The target is a KTSC domain-containing protein from Actinomycetes, and the sequence used here may be a single domain of it.

Target sequence: MEMIPMRHSKALEEMGYDLEDRTLRVRFRSGGLYDYLDVAPEIVEGLLGSAHPWTEWGRRVLEHDVRRLG

The site spans strands, helices and adjoining loops, with aromatic and aliphatic side chains bordered by polar and charged ones. The binder is a helical minibinder of 93 residues.

Starting binder sequence: HNSKKEKLKREALKMLEELASFFNKNPGEVKETKARLNAILGVVGLAVNLLPDEERAQKHRDKVAMYRDIVASAPQEELLVIMEALAEAIKKV

The predicted pose of the binder on its target:
Amino acid sequence: MEMIPMRHSKALEEMGYDLEDRTLRVRFRSGGLYDYLDVAPEIVEGLLGSAHPWTEWGRRVLEHDVRRLG
Amino acid sequence: HNSKKEKLKREALKMLEELASFFNKNPGEVKETKARLNAILGVVGLAVNLLPDEERAQKHRDKVAMYRDIVASAPQEELLVIMEALAEAIKKV
């Protein structure tokens, strides 16, 4: 999964999305890497289009099941 | 039914309610608020360890680890939203 830097987020270092699996991968600036499961593409579009991605969209992401990668 | 797990969940939710009240009155106390969030997450971890289904327990452990990472990097303005999300996550344990 290709990861994009989240240069304007205080919480997020990078994110990627797999449309086929509907999986959102997030690396937090603390270093933790997580997959959020069954995430709608519109949430990902919101994260990419926001000046404050985690502040505006983080609550919606947090409602999803998560899997820790590292 | 597992009454020890439910007691730990109730304690974590009580601690979280008290922390939210404290933070509303003392919003500049970011370091203290984060320390208390980490203590709450420790209690939640104890409750998660009591789940009998290992697949379910692992999902909750991953969520607890995620919350520790979120708390570590959270700015002041995100802390109340984090508390609200954590309260809902605790109820599902």
């Amino acid at each position: 999964m290709e990861m994009i830097p989240m240069r304007h987020s205080k919480a997020l270092e990078e994110m990627g999305y797999d449309l086929e699996d509907r999986t959102l991968r997030v690396r937090f600036r603390s270093g933790g890497l997580y997959d959020y499961l069954d995430v709608a593409p519109e949430i990902v579009e919101g994260l990419l289009g926001s000046a404050h991605p985690w502040t505006e969209w983080g609550r919606r992401v947090l409602e999803h099941d998560v899997r820790r990668l590292g | 039914h597992n009454s020890k797990k439910e007691k730990l969940k109730r304690e974590a939710l009580k601690m979280l309610e008290e922390l939210a009240s404290f933070f509303n009155k003392n919003p500049g106390e970011v370091k203290e608020t984060k320390a208390r969030l980490n203590a709450i997450l420790g209690v939640v971890g104890l409750a998660v360890n009591l789940l009998p289904d290992e697949e379910r327990a692992q999902k909750h452990r991953d969520k607890v680890a995620m919350y520790r990472d979120i708390v570590a990097s959270a700015p002041q303005e995100e802390l109340l939203v984090i508390m609200e999300a954590l309260a809902e996550a605790i109820k599902k344990v």

Binder helix 3 lies across the target's Phe28, Tyr34, Tyr36, Leu62 and Val66, and reaches Ser30, Arg67 and Arg68. Helix 4 meets the target's Lys10, Thr55, Arg59 and Leu62. Every structure and every effect on binding described here comes from computation, not experiment.

The predicted effect of A65I/E84Q on binding is strongly unfavorable. In the starting design, binder Ala65 rests against target Arg68 and hydrogen-bonds through its backbone to target Tyr34, while binder Glu84 forms a salt bridge with target Arg59. The mutant cannot be placed reliably on the target. Isoleucine may crowd a close approach of helix 3, and glutamine removes a charge from helix 4, but the two effects cannot be separated. The starting design stays.

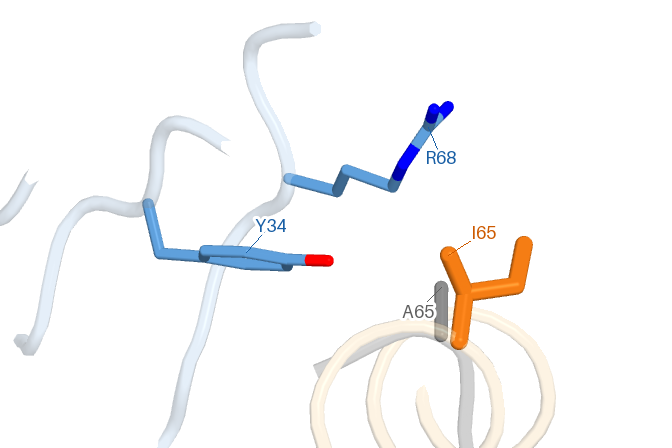
A65I beside target Tyr34 and Arg68, with the old side chain in gray, the new one in orange and target residues in blue. These views use one predicted model apiece and draw its polar contacts as dashes; a bond that most other predictions lack is treated as absent in the text.

If M66A is made, the binder is predicted to bind the target better. Met66, on binder helix 3, reaches among the target's Phe28, Tyr34, Tyr36, Leu62 and Val66, whereas alanine touches only Tyr34. However, binder Asp62 gains a contact with target Val66, and binder Ala65 with target Tyr34. The smaller residue may let the helix settle closer, although the contacts do not show why that should outweigh the lost packing. M66A is carried forward.

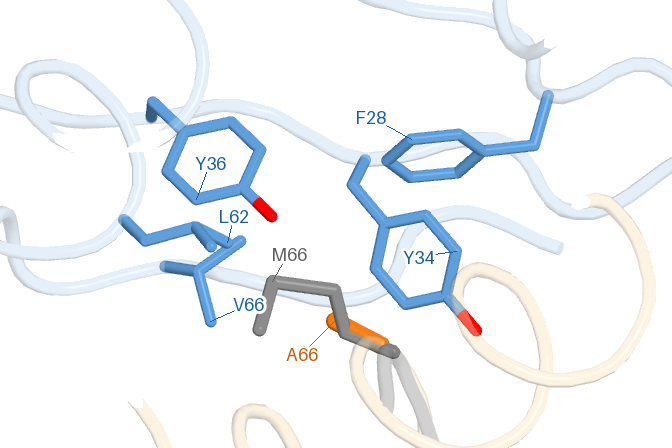
M66A among target Phe28, Tyr34, Tyr36, Leu62 and Val66.

With S73V added, binding is expected to be better. Ser73, toward the end of binder helix 3, touches target Ala11 and hydrogen-bonds to the backbone and side chain of target Ser30. Valine gives up those bonds and lies against the target's Ala11, Arg29 and Ser30. A compact nonpolar group seems to suit these loops better than a hydroxyl, which must shed water to make its bonds. The best design so far now carries M66A/S73V.

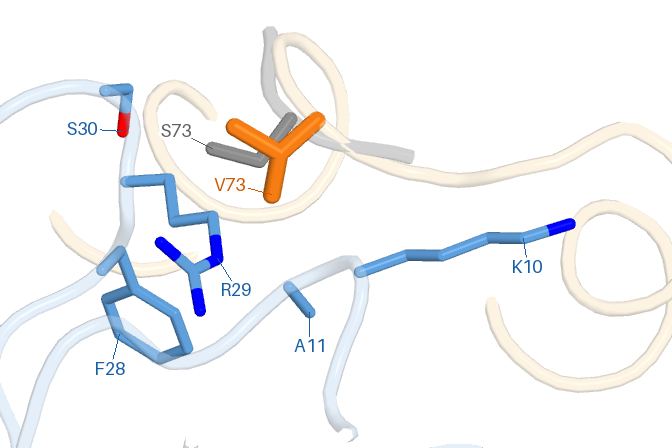
S73V near target Ala11, Arg29 and Ser30.

After the reversion A66M, the modelled interface is plausibly about as stable as before. Methionine again reaches the target's hydrophobic patch, and the backbone hydrogen bond to target Tyr34 remains. Meanwhile, binder Ala65 loses contact with Tyr34, and binder Glu78 with target Thr55, so gains and losses may cancel. Alanine's earlier advantage does not show with Val73 present, suggesting that it depends on the surrounding sequence. Ala66 is retained.

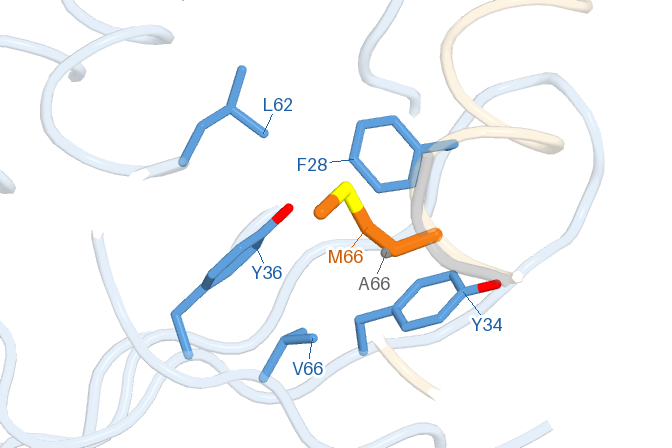
A66M among target Phe28, Tyr34, Tyr36, Leu62 and Val66.

The computed effect of K92S on binding is essentially null. Lys92, near the end of binder helix 4, only grazes target Glu63, and serine has no lasting contact. Binder Lys63 also loses its hydrogen bond to the backbone of target His64, at no evident cost. Position 92 appears peripheral, and the mutation is not kept.

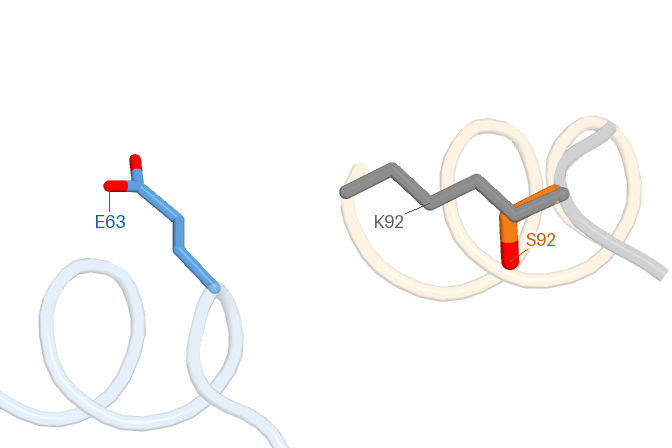
K92S near target Glu63.

If E84L is made, the binder is predicted to bind the target worse. Leucine on binder helix 4 still touches target Arg59, but cannot form the salt bridge that glutamate makes. The negative charge therefore seems to matter more than contact alone, which also fits the poor result of the mutant containing E84Q. Glu84 stays.

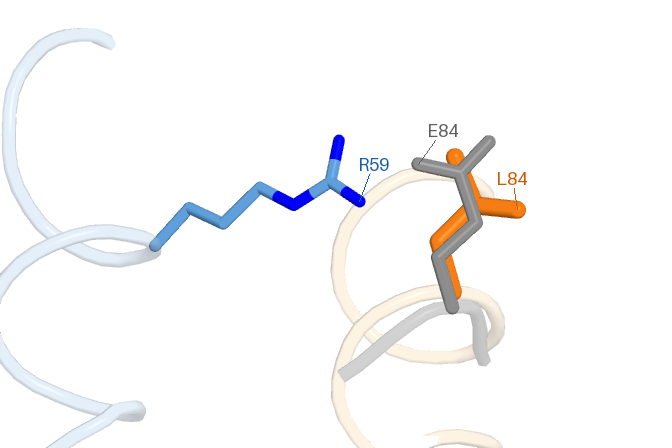
E84L beside target Arg59.

With K59R/K63A, binding is expected to be much poorer. Both positions are on binder helix 3. Arginine at 59 preserves the lysine's packing and salt bridge with target Asp65. Binder Lys63 lies along target Val66 and hydrogen-bonds to the backbone of target His64, whereas alanine loses the bond and hardly reaches Val66. The contacts point toward K63A, though neither mutation is tested alone. Since the same bond disappears harmlessly with K92S, the lysine's packing may be the greater loss. Neither mutation is kept.

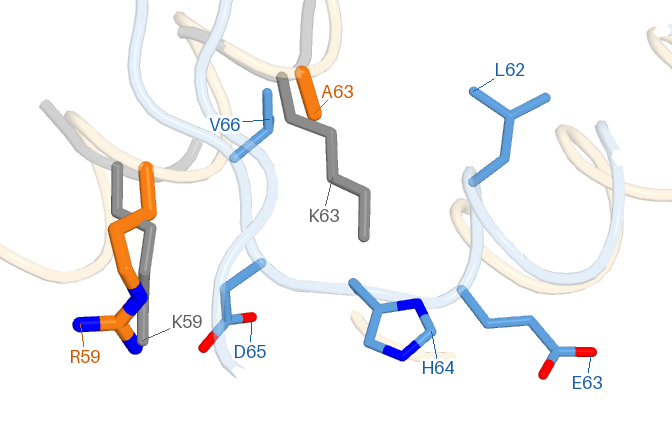
K59R/K63A alongside target His64, Asp65 and Val66.

The modelled interface after D62S/D69G is plausibly far less stable. Binder Asp62 sits against the target's Val66, Arg67 and Arg68 and hydrogen-bonds to the Arg68 backbone. Two turns along helix 3, Asp69 touches target Phe28 and hydrogen-bonds to target Ser30 and Tyr34. No dependable binding arrangement emerges for the mutant. It removes both carboxylates, and glycine may also loosen the helix, so the loss cannot be assigned to one position. Both aspartates stay.

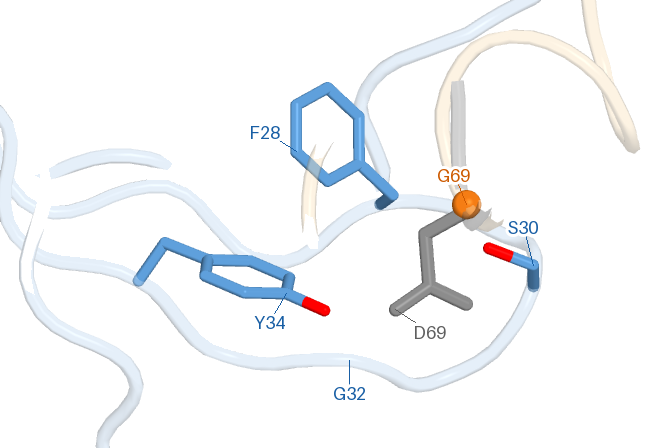
D69G, with the mutant laid onto the earlier design's pose, near target Phe28, Ser30, Gly32 and Tyr34.

For D69Y, the predicted effect on binding is strongly unfavorable. The mutant's position on the target is again uncertain, this time after a single mutation. A bulky tyrosine probably cannot fit where the short aspartate bridges the hydroxyls of target Ser30 and Tyr34, even with aromatic neighbors on offer. Binder Asp69 is retained.

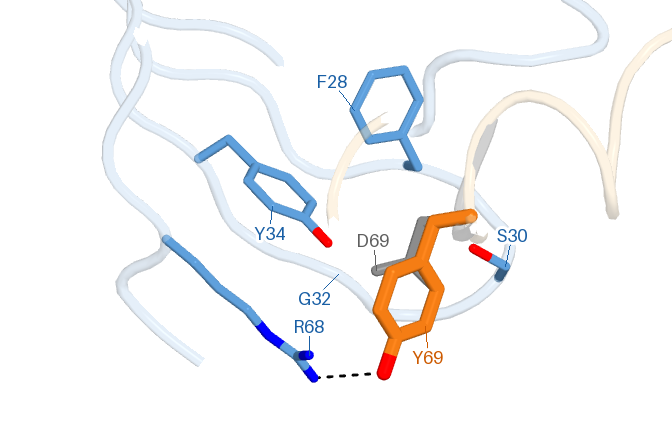
D69Y near target Phe28, Ser30, Tyr34 and Arg68.

If E17K is made, the binder is predicted to bind the target about equally well. Position 17 is on binder helix 1, where neither glutamate nor lysine makes a sustained contact with the target. That presumably explains why even a charge reversal is tolerated. The mutation is not carried forward.

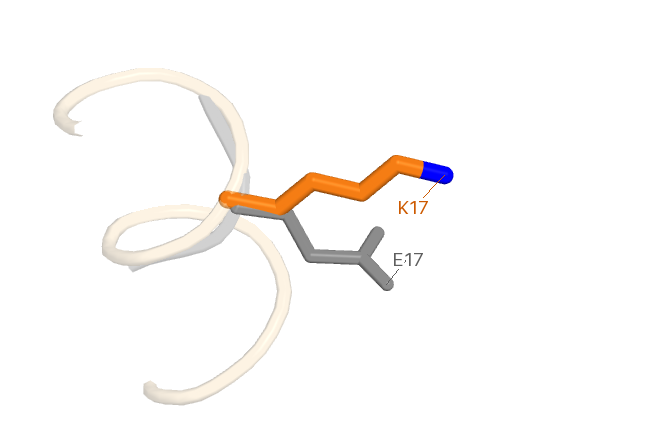
E17K on the binder, with no target residue close enough to be drawn.

With D62N/E77D, binding is expected to be poorer. Asparagine at binder position 62 still touches target Val66 and now hydrogen-bonds to its backbone, but leaves target Arg67 and Arg68. On binder helix 4, Glu77 only brushes target Lys10 and Thr55, and the shorter aspartate holds neither. The hydrogen bonds from binder Lys63 to target His64 and from binder Ala66 to target Tyr34 also go, as does the contact of binder Val81 with target Arg59. Losing a negative charge beside the arginines may shift helix 3, though E77D could contribute. Both mutations are dropped.

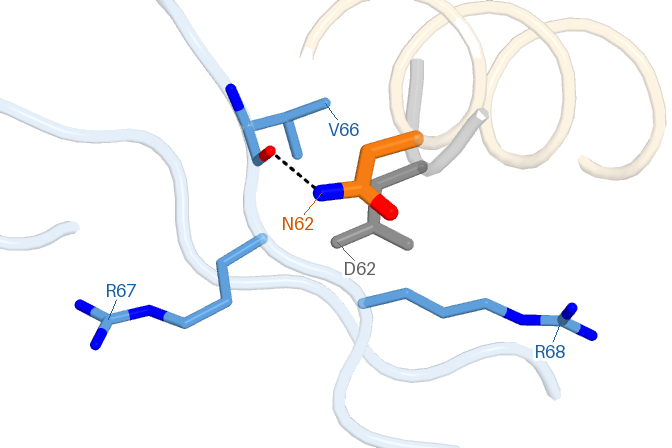
D62N beside target Val66, Arg67 and Arg68.

After D69S/V73F, the computed interface is plausibly much less stable. Serine at binder position 69 keeps a hydrogen bond to target Tyr34 and the backbone bond to target Ser30, but loses the side-chain bond to Ser30. Phenylalanine at 73 touches the target's Arg29 and Ser30 but no longer Ala11, and binder Ala66 loses its backbone bond to Tyr34. An incomplete polar bridge and an oversized ring could each be responsible. The best design so far is unchanged.

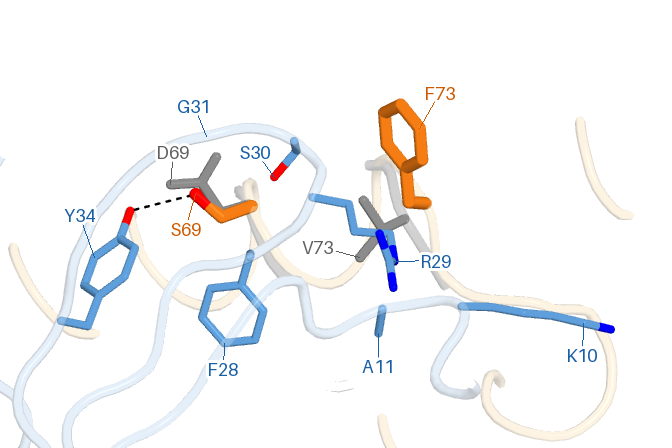
D69S/V73F near target Ala11, Phe28, Arg29, Ser30 and Tyr34.

The predicted effect of A66M/I70L on binding is favorable. Binder Met66 again covers the target's Phe28, Tyr34, Tyr36, Leu62 and Val66. One turn along helix 3, leucine keeps the isoleucine's contacts with target Phe28 and Trp54 and adds target Leu62, while binder Asp69 loses its backbone bond to target Ser30. A66M alone makes little difference in this same background, so I70L appears to supply the gain, by itself or together with methionine. Leucine branches farther from the backbone, which may suit both the helix and this patch. Both mutations are carried forward.

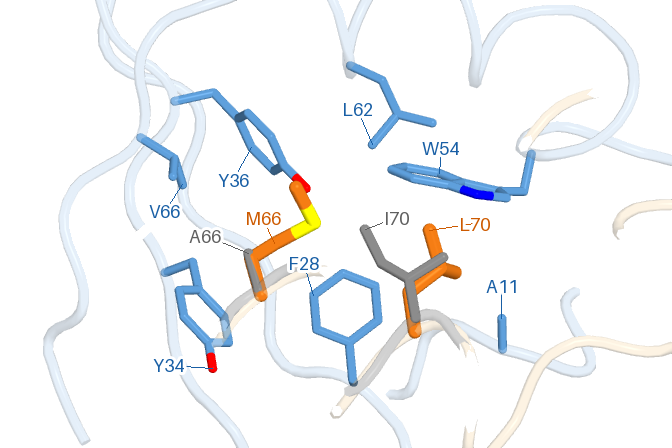
A66M/I70L among target Phe28, Tyr34, Tyr36, Trp54, Leu62 and Val66.

If L70F is made, the binder is expected to bind the target about as well. The ring keeps the leucine's contacts with target Phe28, Trp54 and Leu62 and also reaches Ala11. Binder Asp69 regains its backbone bond to target Ser30, binder Val81 trades target Arg59 for Gly58, and binder Tyr67 leaves target Leu62. The patch seems to accept a larger hydrophobic residue without net benefit, and Leu70 stays.

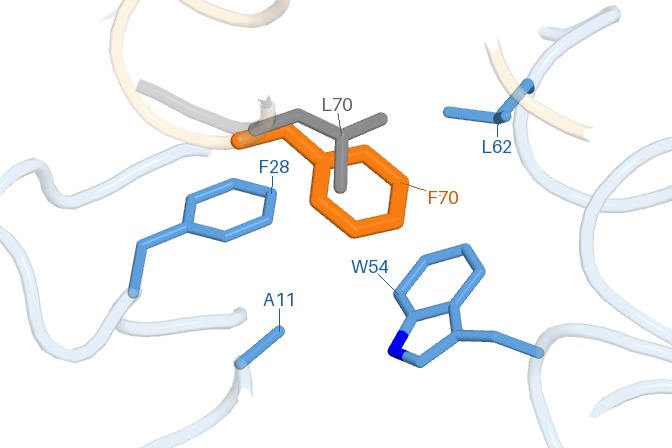
L70F among target Ala11, Phe28, Trp54 and Leu62.

With V73I, binding is predicted to be poorer. Isoleucine still touches target Ala11 and Ser30, but contacts Phe28 in place of Arg29. The binder's Ala65, Asp69 and Pro75 lose their packing against the target's Tyr34, Phe28 and Lys10, respectively. The extra carbon may wedge this end of the helix outward, a size limit that would also fit the mutant containing V73F. Val73 is retained.

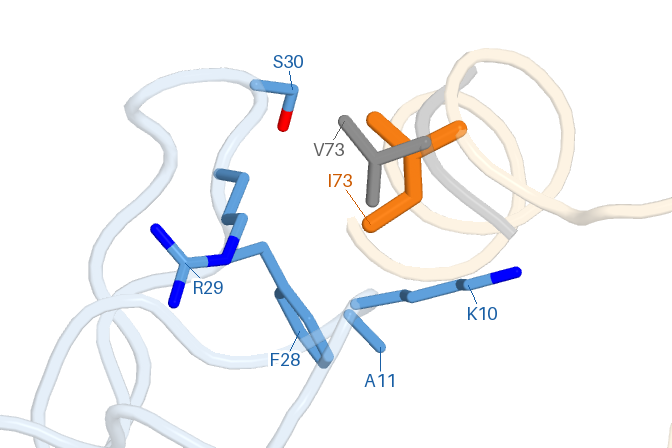
V73I near target Lys10, Ala11, Phe28, Arg29 and Ser30.

The modelled interface after E78V is plausibly about as stable as before. Glutamate and valine at this position on binder helix 4 both lean on target Trp54, so the charge seems dispensable. Binder Asp69 recovers its backbone bond to target Ser30 and binder Val81 adds target Gly58, without a clear benefit. The mutation is not kept.

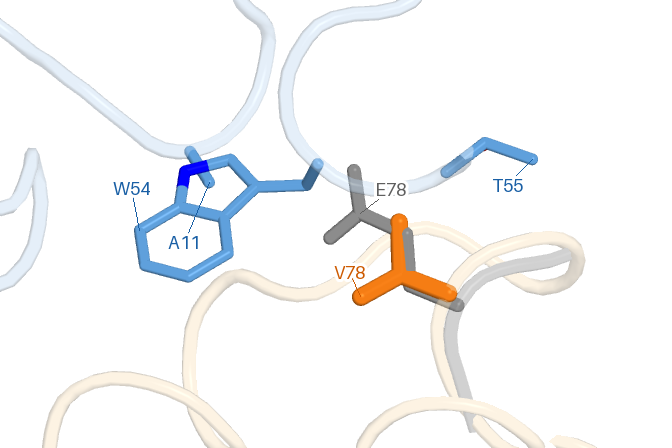
E78V near target Ala11, Trp54 and Thr55.

The best design overall is the one produced by A66M/I70L, and its predicted binding is far better than that of the starting design. Because position 66 has returned to methionine, it differs from the start only by I70L/S73V. Its interface is modelled with confidence.

Final binder sequence: HNSKKEKLKREALKMLEELASFFNKNPGEVKETKARLNAILGVVGLAVNLLPDEERAQKHRDKVAMYRDLVAVAPQEELLVIMEALAEAIKKV

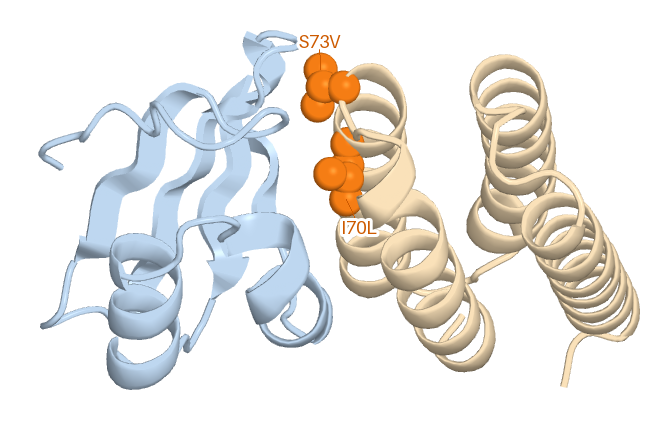
The whole final complex, with the target in pale blue, the binder in pale orange and the side chains changed by I70L/S73V as orange spheres.

The predictions favor a binder whose helix 3 combines fitted hydrophobic side chains with polar anchors. Position 70 suits leucine, or about equally phenylalanine, against target Phe28, Trp54 and Leu62. Position 73 suits valine beside target Ala11, Arg29 and Ser30, while position 66 accepts methionine or alanine depending on its neighbors. The best-supported polar residues are binder Asp69, bridging target Ser30 and Tyr34, and binder Glu84 on helix 4, paired with target Arg59. Double mutants also argue, less directly, for keeping the binder's Asp62 by target Arg67 and Arg68, its long Lys63 along target Val66, and its small Ala65 by target Tyr34. The predictions disfavor bulk at 69, serine or residues larger than valine at 73, and loss of the charge at 84, and they are largely indifferent to the mutations tried at binder positions 17, 78 and 92.